The target was a nuclear transport factor 2 family protein from Streptomyces.

Target sequence: MSSVDETSAGRLAAAWIDALNRRDLDAALELYAHDAVITSDGIGRLVPGSGGVLRGREALRDYWKAALEQFPDTRFTCTSVYAGHEAVLIHYHNEKGLEIGEFLALRDGLVIQAHGTRRVKPEPLPSRTSQGSETENAGRDRPLRIHR

Starting binder sequence: GIKPLLDELERKPLSSVKFAFYVLRILNNADEDDEEDIESLRRLAEILSKIPEYAEHVEKIERILRRR

Modelled complex:
């Protein structure tokens, strides 16, 4: 069965959060395959030419070391852990309340891909005021308020 | 100042990640009222102007230099 069980997902999330909060990069990197691929908006913003992607443990080590030195008040608090088919999602926030979902794809118990994402609010659905056959329909238009 | 960071950036063989963070540290710590820091920013802009991926950083530095 390749679904990650609740205990294993919880242990991975705790290990990940605790290692980074202790600045124990060796412990954090042990969770990753040597050739893991890591993406995030932060990588793209902070490392010109990266395309938002780091490849391998050593690039990740350099990134974490430099980022934690540059932003020394960084602290992560886990809020939820999701488990799935060879995957774990760690939902956490930083010391400023920025909420992040860290998606981890696993192979043989090691992270082979990691995708950091930030929480955004969903776009509100437009109101519907038309009527039509009943039920259907509710078409949408972009002017903000007129229907529906 | 920022000159020691710039000297290390020029002297050391840096990975692309390390290079990027040196640039970030220089830009975040530059004192725009300090003439040595302004000269260091000119040197940085010259270095970065040869690297297309840093065009936005060069533009930011040039805006700072124009305010002088």
């Amino acid at each position: 069965m390749s679904s990650v069980d609740e205990t294993s997902a919880g242990r991975l999330a705790a290990a990940w959060i605790d290692a980074l909060n202790r600045r124990d990069l060796d412990a954090a990197l042990e969770l990753y395959a040597h050739d893991a691929v890591i993406t995030s908006d932060g990588i793209g913003r902070l490392v010109p030419g990266s395309g938002g992607v780091l490849r391998g443990r050593e690039a990740l080590r350099d990134y974490w070391k430099a980022a934690l030195e540059q932003f020394p008040d960084t602290r992560f608090t886990c809020t939820s852990v999701y488990a799935g088919h060879e995957a774990v999602l760690i939902h956490y926030h930083n010391e400023k309340g920025l909420e992040i979902g860290e998606f981890l794809a696993l192979r043989d118990g090691l992270v082979i891909q990691a995708h950091g994402t930030r929480r955004v609010k969903p776009e509100p659905l437009p109101s519907r005021t038309s009527q039509g056959s009943e039920t259907e329909n509710a078409g949408r238009d972009r002017p903000l308020r007129i229907h529906r | 100042g920022i000159k020691p960071l710039l000297d290390e950036l020029e002297r050391k063989p840096l990975s692309s990640v390390k290079f990027a963070f040196y640039v970030l540290r220089i830009l975040n710590n530059a004192d725009e009222d300090d003439e040595e820091d302004i000269e260091s920013l000119r040197r940085l802009a010259e270095i970065l102007s040869k690297i297309p991926e840093y065009a936005e950083h060069v533009e930011k530095i040039e805006r700072i230099l124009r305010r002088r």

All structures were computed, as was every verdict on whether a change strengthened, weakened or maintained binding; nothing was measured.

## Round 1

The binder substitutions Ser16→Val + Val17→Leu + Phe21→Tyr were far inferior by the score, and the starting design remained the reference. All three lay in the binder's second helix. Ser16 had grazed target Val47, Val17 had rested against target Val47, Asp62 and Tyr63, and Phe21 had covered target Leu46, Tyr63, Ala66 and Ala67. The variant could not be placed reliably. A longer side chain at 17 or a hydroxyl at 21 may have fitted this largely nonpolar surface poorly.

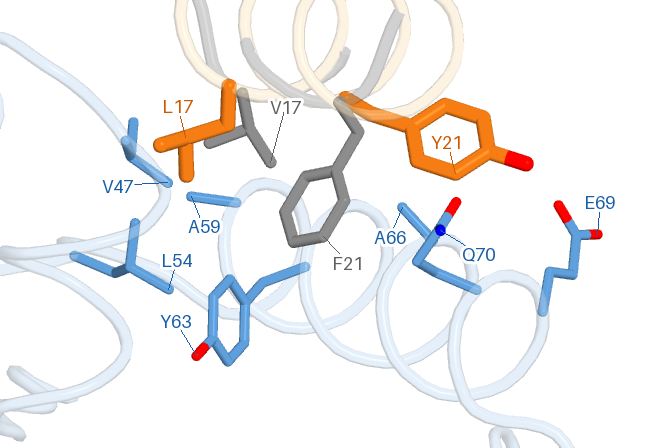
Phe21→Tyr and Val17→Leu overlaid on the earlier pose, with old side chains gray, new ones orange and target residues, including Val47, Tyr63 and Ala66, blue. Here and below, any dashes link polar atoms that lie close in one sampled model; a bond that most other predictions lack is treated as absent in the text.

## Round 2

With Val17→Trp + Phe21→Lys, predicted affinity was much lower. No dependable binding pose emerged. Tryptophan probably needed more room than valine had occupied beside target Val47 and Tyr63, while lysine brought a charge to where the phenyl ring had met target Leu46, Ala66 and Ala67. Either could have been enough.

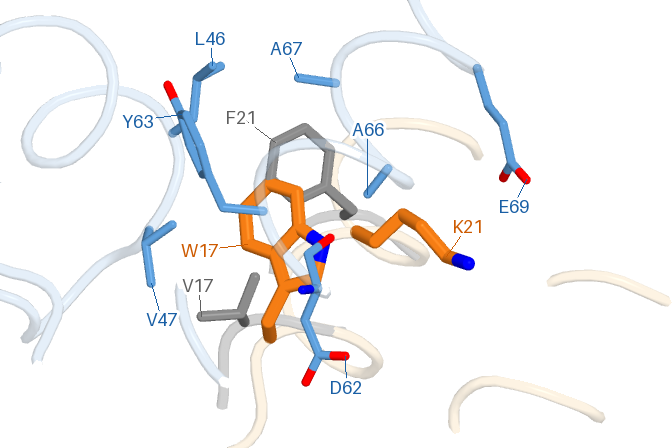
Val17→Trp and Phe21→Lys overlaid on the earlier pose, with target Leu46, Val47, Tyr63 and Ala66.

## Round 3

Glu53→Thr + His57→Leu produced a large predicted loss. Glu53, in a binder loop, had lain against target Pro48 and Gly49, and His57, in the fourth helix, had only brushed Pro48. The variant's position on the target was uncertain, and these modest contacts did not explain so large an effect.

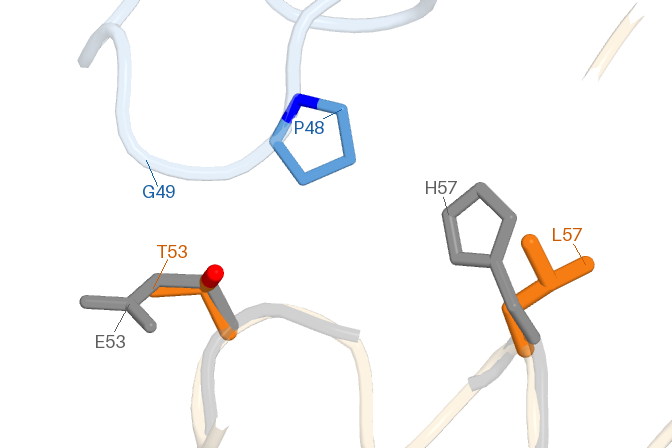
Glu53→Thr and His57→Leu overlaid on the earlier pose, beside target Pro48 and Gly49.

## Round 4

Ser16→Arg + Ala45→Lys gave a better predicted binder, which became the reference. Where serine had scarcely reached target Val47, arginine lay along Val47, Gly49 and Ser50 and hydrogen-bonded to the backbone of Pro48 and Gly49. Its long chain and hydrogen-bond donors suit a loop with exposed carbonyls. Position 45, in the binder's third helix, had no lasting target contact before or after, so Arg16 was the likelier contributor, although it was not tested alone.

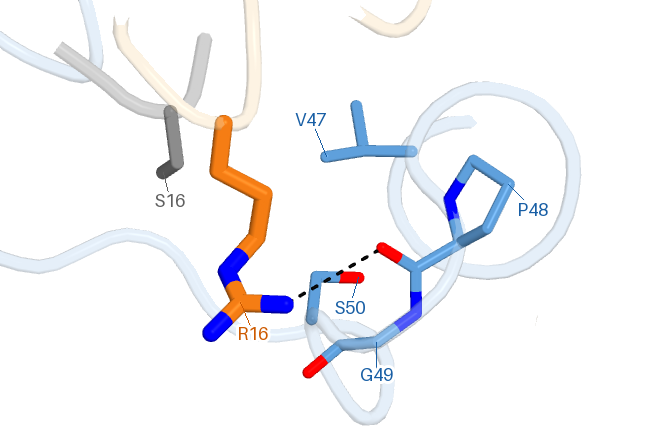
Ser16→Arg with target Val47, Pro48, Gly49 and Ser50.

## Round 5

Lys18→Asp + Leu24→Met was predicted to be highly damaging. On the binder's second helix, Lys18 had leaned on target Asp62, and aspartate now put a negative charge close to that acid, which plausibly caused repulsion. Met24 kept the contact that leucine had made with target Gln70. Binder Arg16 also lost its packing against target Gly49 and Ser50.

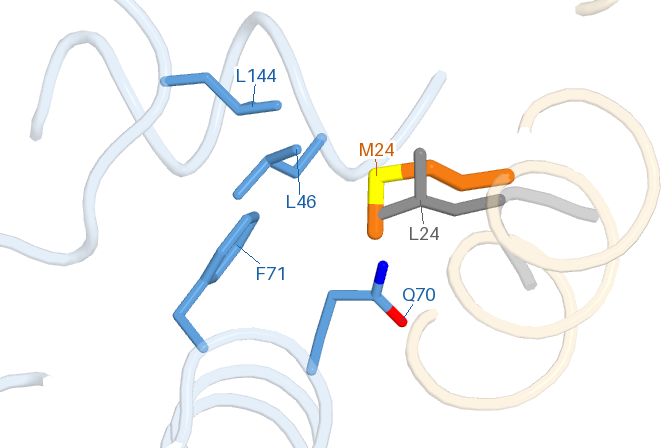
Leu24→Met with target Leu46, Gln70 and Phe71.

## Round 6

Predicted affinity was far lower after Asn28→Arg + Tyr54→Gly. Asn28, further along the second helix, had made only glancing contact with target Gln70, whereas Tyr54, in a binder loop, had sat against target Pro48. The modelling found no convincing pose. Aromatic rings pair well with proline, so removing this one was a plausible cause, though the arginine could also have mattered.

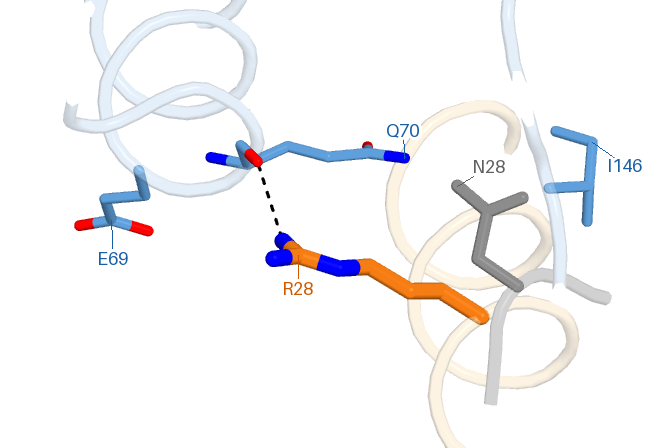
Asn28→Arg with target Glu69, Gln70 and Ile146.

## Round 7

The pair Arg16→Phe + Tyr54→Asp made a much poorer predicted binder. Its placement was unresolved, but both substitutions altered residues that had held the same target loop. Phenylalanine could not supply arginine's hydrogen bonds to the backbone of target Pro48 and Gly49, and aspartate offered little nonpolar surface in place of the ring against Pro48.

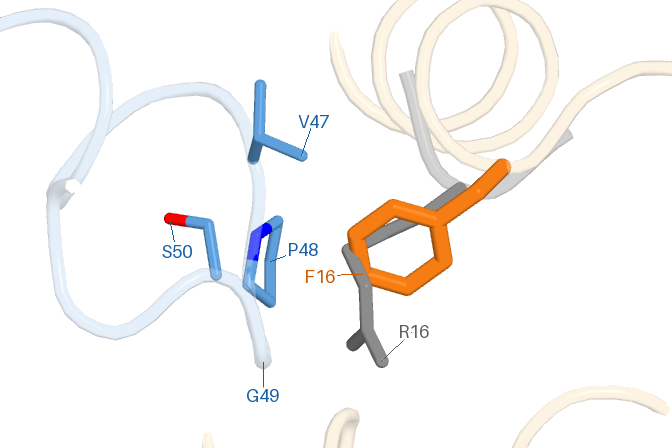
Arg16→Phe with target Val47, Pro48, Gly49 and Ser50.

## Round 8

Ser15→Tyr + Ala20→Trp + His57→Leu fell far below the reference by the score. Ser15, just before the second helix, had lightly touched target Asp62, and His57 had skimmed target Pro48. Ala20, within that helix, had sat directly against target Val47. No trustworthy complex was obtained. Large rings in place of two small side chains may have prevented the helix from approaching closely.

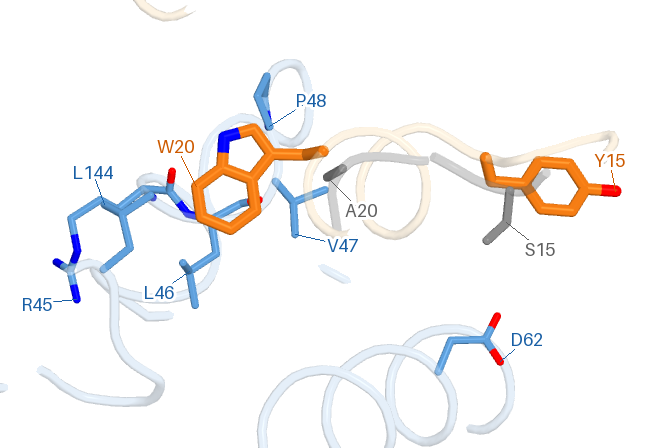
Ala20→Trp and Ser15→Tyr overlaid on the earlier pose, with target Leu46, Val47, Pro48 and Asp62.

## Round 9

Lys18→Ile + Leu24→Ile brought a predicted gain, and both were carried into the new reference. Ile18 still lay against target Asp62, so a positive charge was evidently not required there. At 24, the contact moved from target Gln70 to Leu46, giving the branched hydrocarbon a nonpolar partner. That may have helped, but the two effects were not separated. Binder Arg16 gave up its contact with target Ser50.

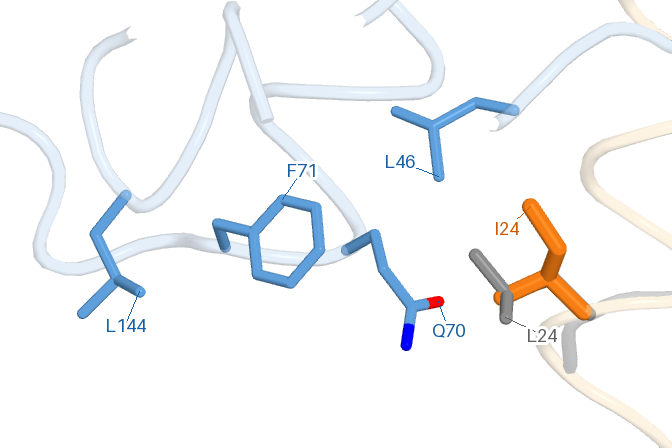
Leu24→Ile with target Leu46, Gln70 and Phe71.

## Round 10

A large predicted loss followed Phe21→Thr + Tyr54→Ala. The variant had no well-defined pose. Threonine was probably too small and polar to cover target Leu46, Tyr63, Ala66 and Ala67 as phenylalanine had, and alanine took away the ring beside target Pro48. Two aromatic contacts were thus at stake together.

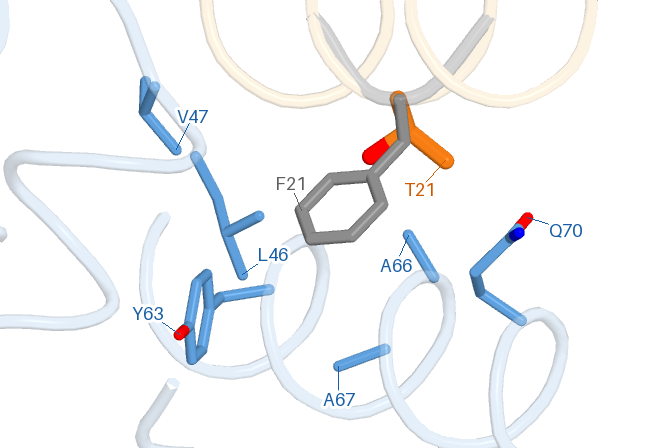
Phe21→Thr overlaid on the earlier pose, with target Leu46, Tyr63, Ala66 and Ala67.

## Round 11

Val17→Phe + Arg25→Phe was predicted to be severely damaging. Val17 had nestled among target Val47, Asp62 and Tyr63, while Arg25, on the same binder helix, had just reached target Gln70. The new contacts could not be established with confidence. As with leucine and tryptophan, the result suggested limited room at 17, though each enlargement had come with other substitutions.

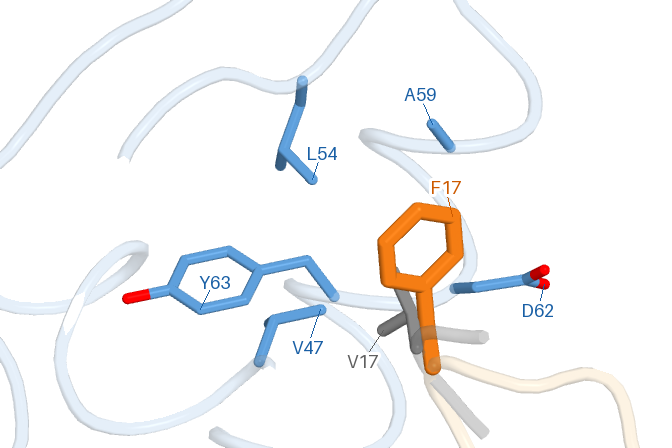
Val17→Phe with target Val47, Leu54, Asp62 and Tyr63.

## Round 12

For Ile18→Leu + Phe21→Ala + Ile24→Gly, predicted affinity was much lower. Leu18 preserved the contact with target Asp62. Ala21, however, only grazed target Leu46 and Ala66, leaving Tyr63 and Ala67 behind, and Gly24 no longer held Leu46. Binder Ala20 also came away from target Val47. New contacts of binder Arg16 with target Ser50 and binder Val17 with target Leu54 apparently could not offset the lost nonpolar surface.

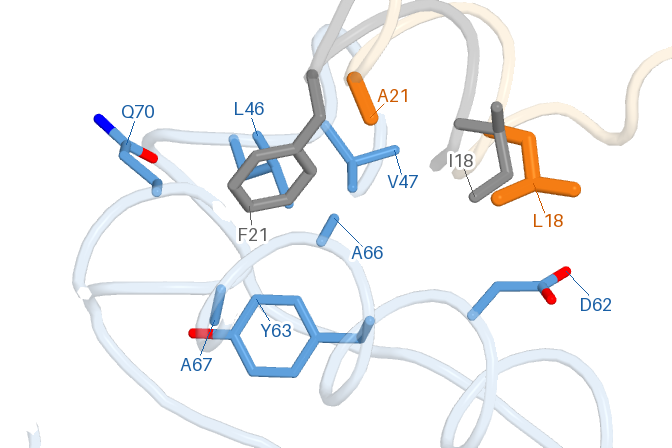
Phe21→Ala and Ile18→Leu with target Leu46, Asp62, Tyr63 and Ala66.

## Round 13

Ser15→Thr + Ile18→Phe + Ala20→Met yielded a far poorer predicted binder. In the reference, Ser15 had hydrogen-bonded to target Asp62, Ile18 had rested on the same residue, and Ala20 had met target Val47. All three side chains grew, and the variant could not be positioned with any certainty. Threonine retained a hydroxyl, so crowding seemed a likelier explanation than the lack of a donor.

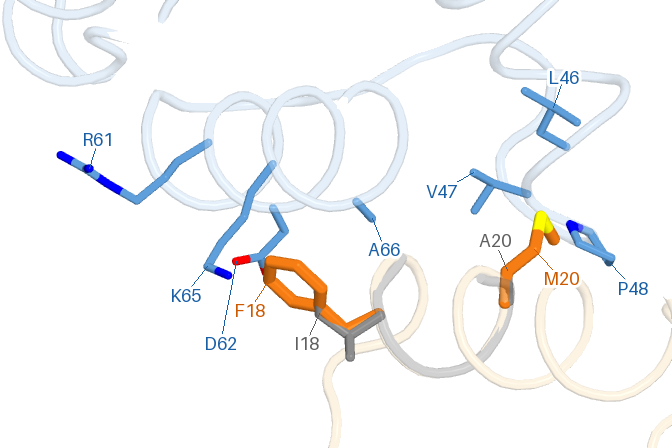
Ala20→Met and Ile18→Phe overlaid on the earlier pose, with target Val47, Asp62 and Lys65.

## Round 14

By the score, Ala20→Tyr + Glu53→Asp was greatly inferior. No reliable pose was found. Aspartate kept the charge of the glutamate that had lain against target Pro48 and Gly49, merely shortening it. Tyrosine was the more drastic change and, like tryptophan and methionine, may have been too large for the space beside target Val47.

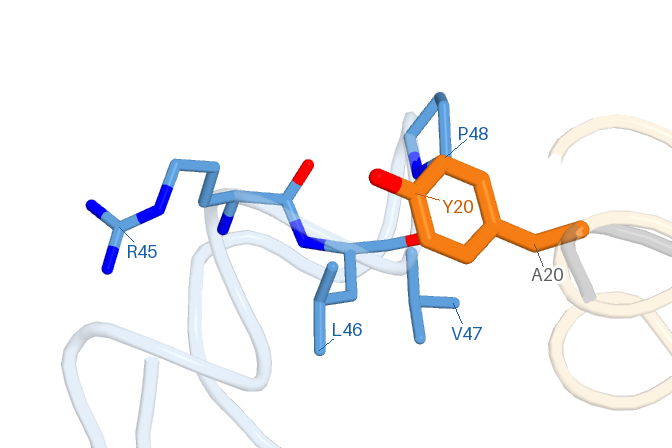
Ala20→Tyr overlaid on the earlier pose, with target Arg45, Leu46, Val47 and Pro48.

## Round 15

Phe21→Ile + Ile24→Tyr resulted in a large predicted loss. Ile21 reached target Leu46 and Ala66 but, unlike phenylalanine, missed Tyr63 and Ala67. Tyr24 kept target Leu46 and added Gln70 and Phe71, and binder Arg16 regained target Ser50. Broader contact at the edge apparently did not compensate for poorer coverage at the center, though the tyrosine may have carried its own cost.

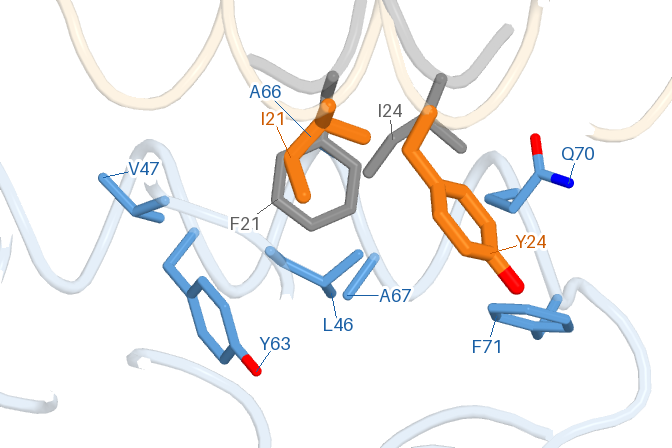
Phe21→Ile and Ile24→Tyr with target Leu46, Tyr63, Ala66, Gln70 and Phe71.

## Round 16

Glu46→Ala + Glu53→Asp + Arg68→Gln was predicted to be advantageous and became the reference. Asp53 lay against target Pro48 and Gly49 just as glutamate had. Binder positions 46, in the third helix, and 68, at the C-terminus, made no persistent target contact in either form, so the contacts did not explain the gain. The compatibility of Asp53 here did point to Tyr20 as the main problem in round 14.

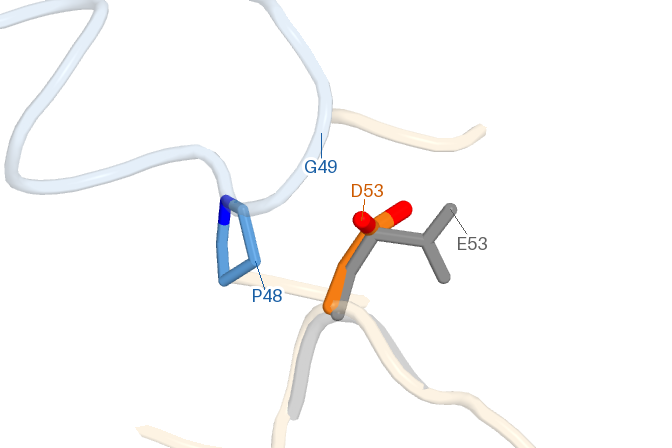
Glu53→Asp beside target Pro48 and Gly49.

## The resulting design

The best design overall was that of round 16, which had a confidently modelled interface and was far superior to the start by the score. It carried Ser16→Arg + Lys18→Ile + Leu24→Ile + Ala45→Lys + Glu46→Ala + Glu53→Asp + Arg68→Gln.

Final binder sequence: GIKPLLDELERKPLSRVIFAFYVIRILNNADEDDEEDIESLRRLKAILSKIPDYAEHVEKIERILRRQ

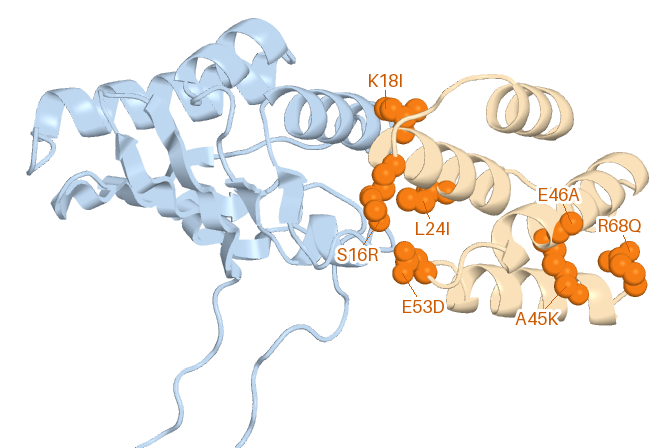
The whole final complex, with the target pale blue, the binder pale orange and the side chains that differ from the start as orange spheres.

## What the predictions favored

The predictions favored a binder helix laid across the target's Leu46–Ser50 loop and Asp62–Gln70 helical stretch, although substitutions always came in groups and each positional preference was therefore an inference. At the center, binder Phe21 supplied a broad nonpolar ring against target Leu46, Tyr63, Ala66, Ala67 and, in the final design, Gln70. Around it, the favored binder residues were a compact Val17 against target Val47, Asp62 and Tyr63, a small Ala20 against Val47, and a branched Ile24 against Leu46.

The target loop was best served by binder Arg16 donating hydrogen bonds to the Pro48 and Gly49 backbone, an aromatic Tyr54 on Pro48, and aspartate or glutamate at 53. Target Asp62 was suited by a small hydrogen-bond donor, binder Ser15, and accepted isoleucine at binder position 18.

The changes to avoid, according to the predictions, were replacing binder Phe21, enlarging positions 15, 17 or 20, removing the ring at 54, and placing a negative charge at 18 next to target Asp62.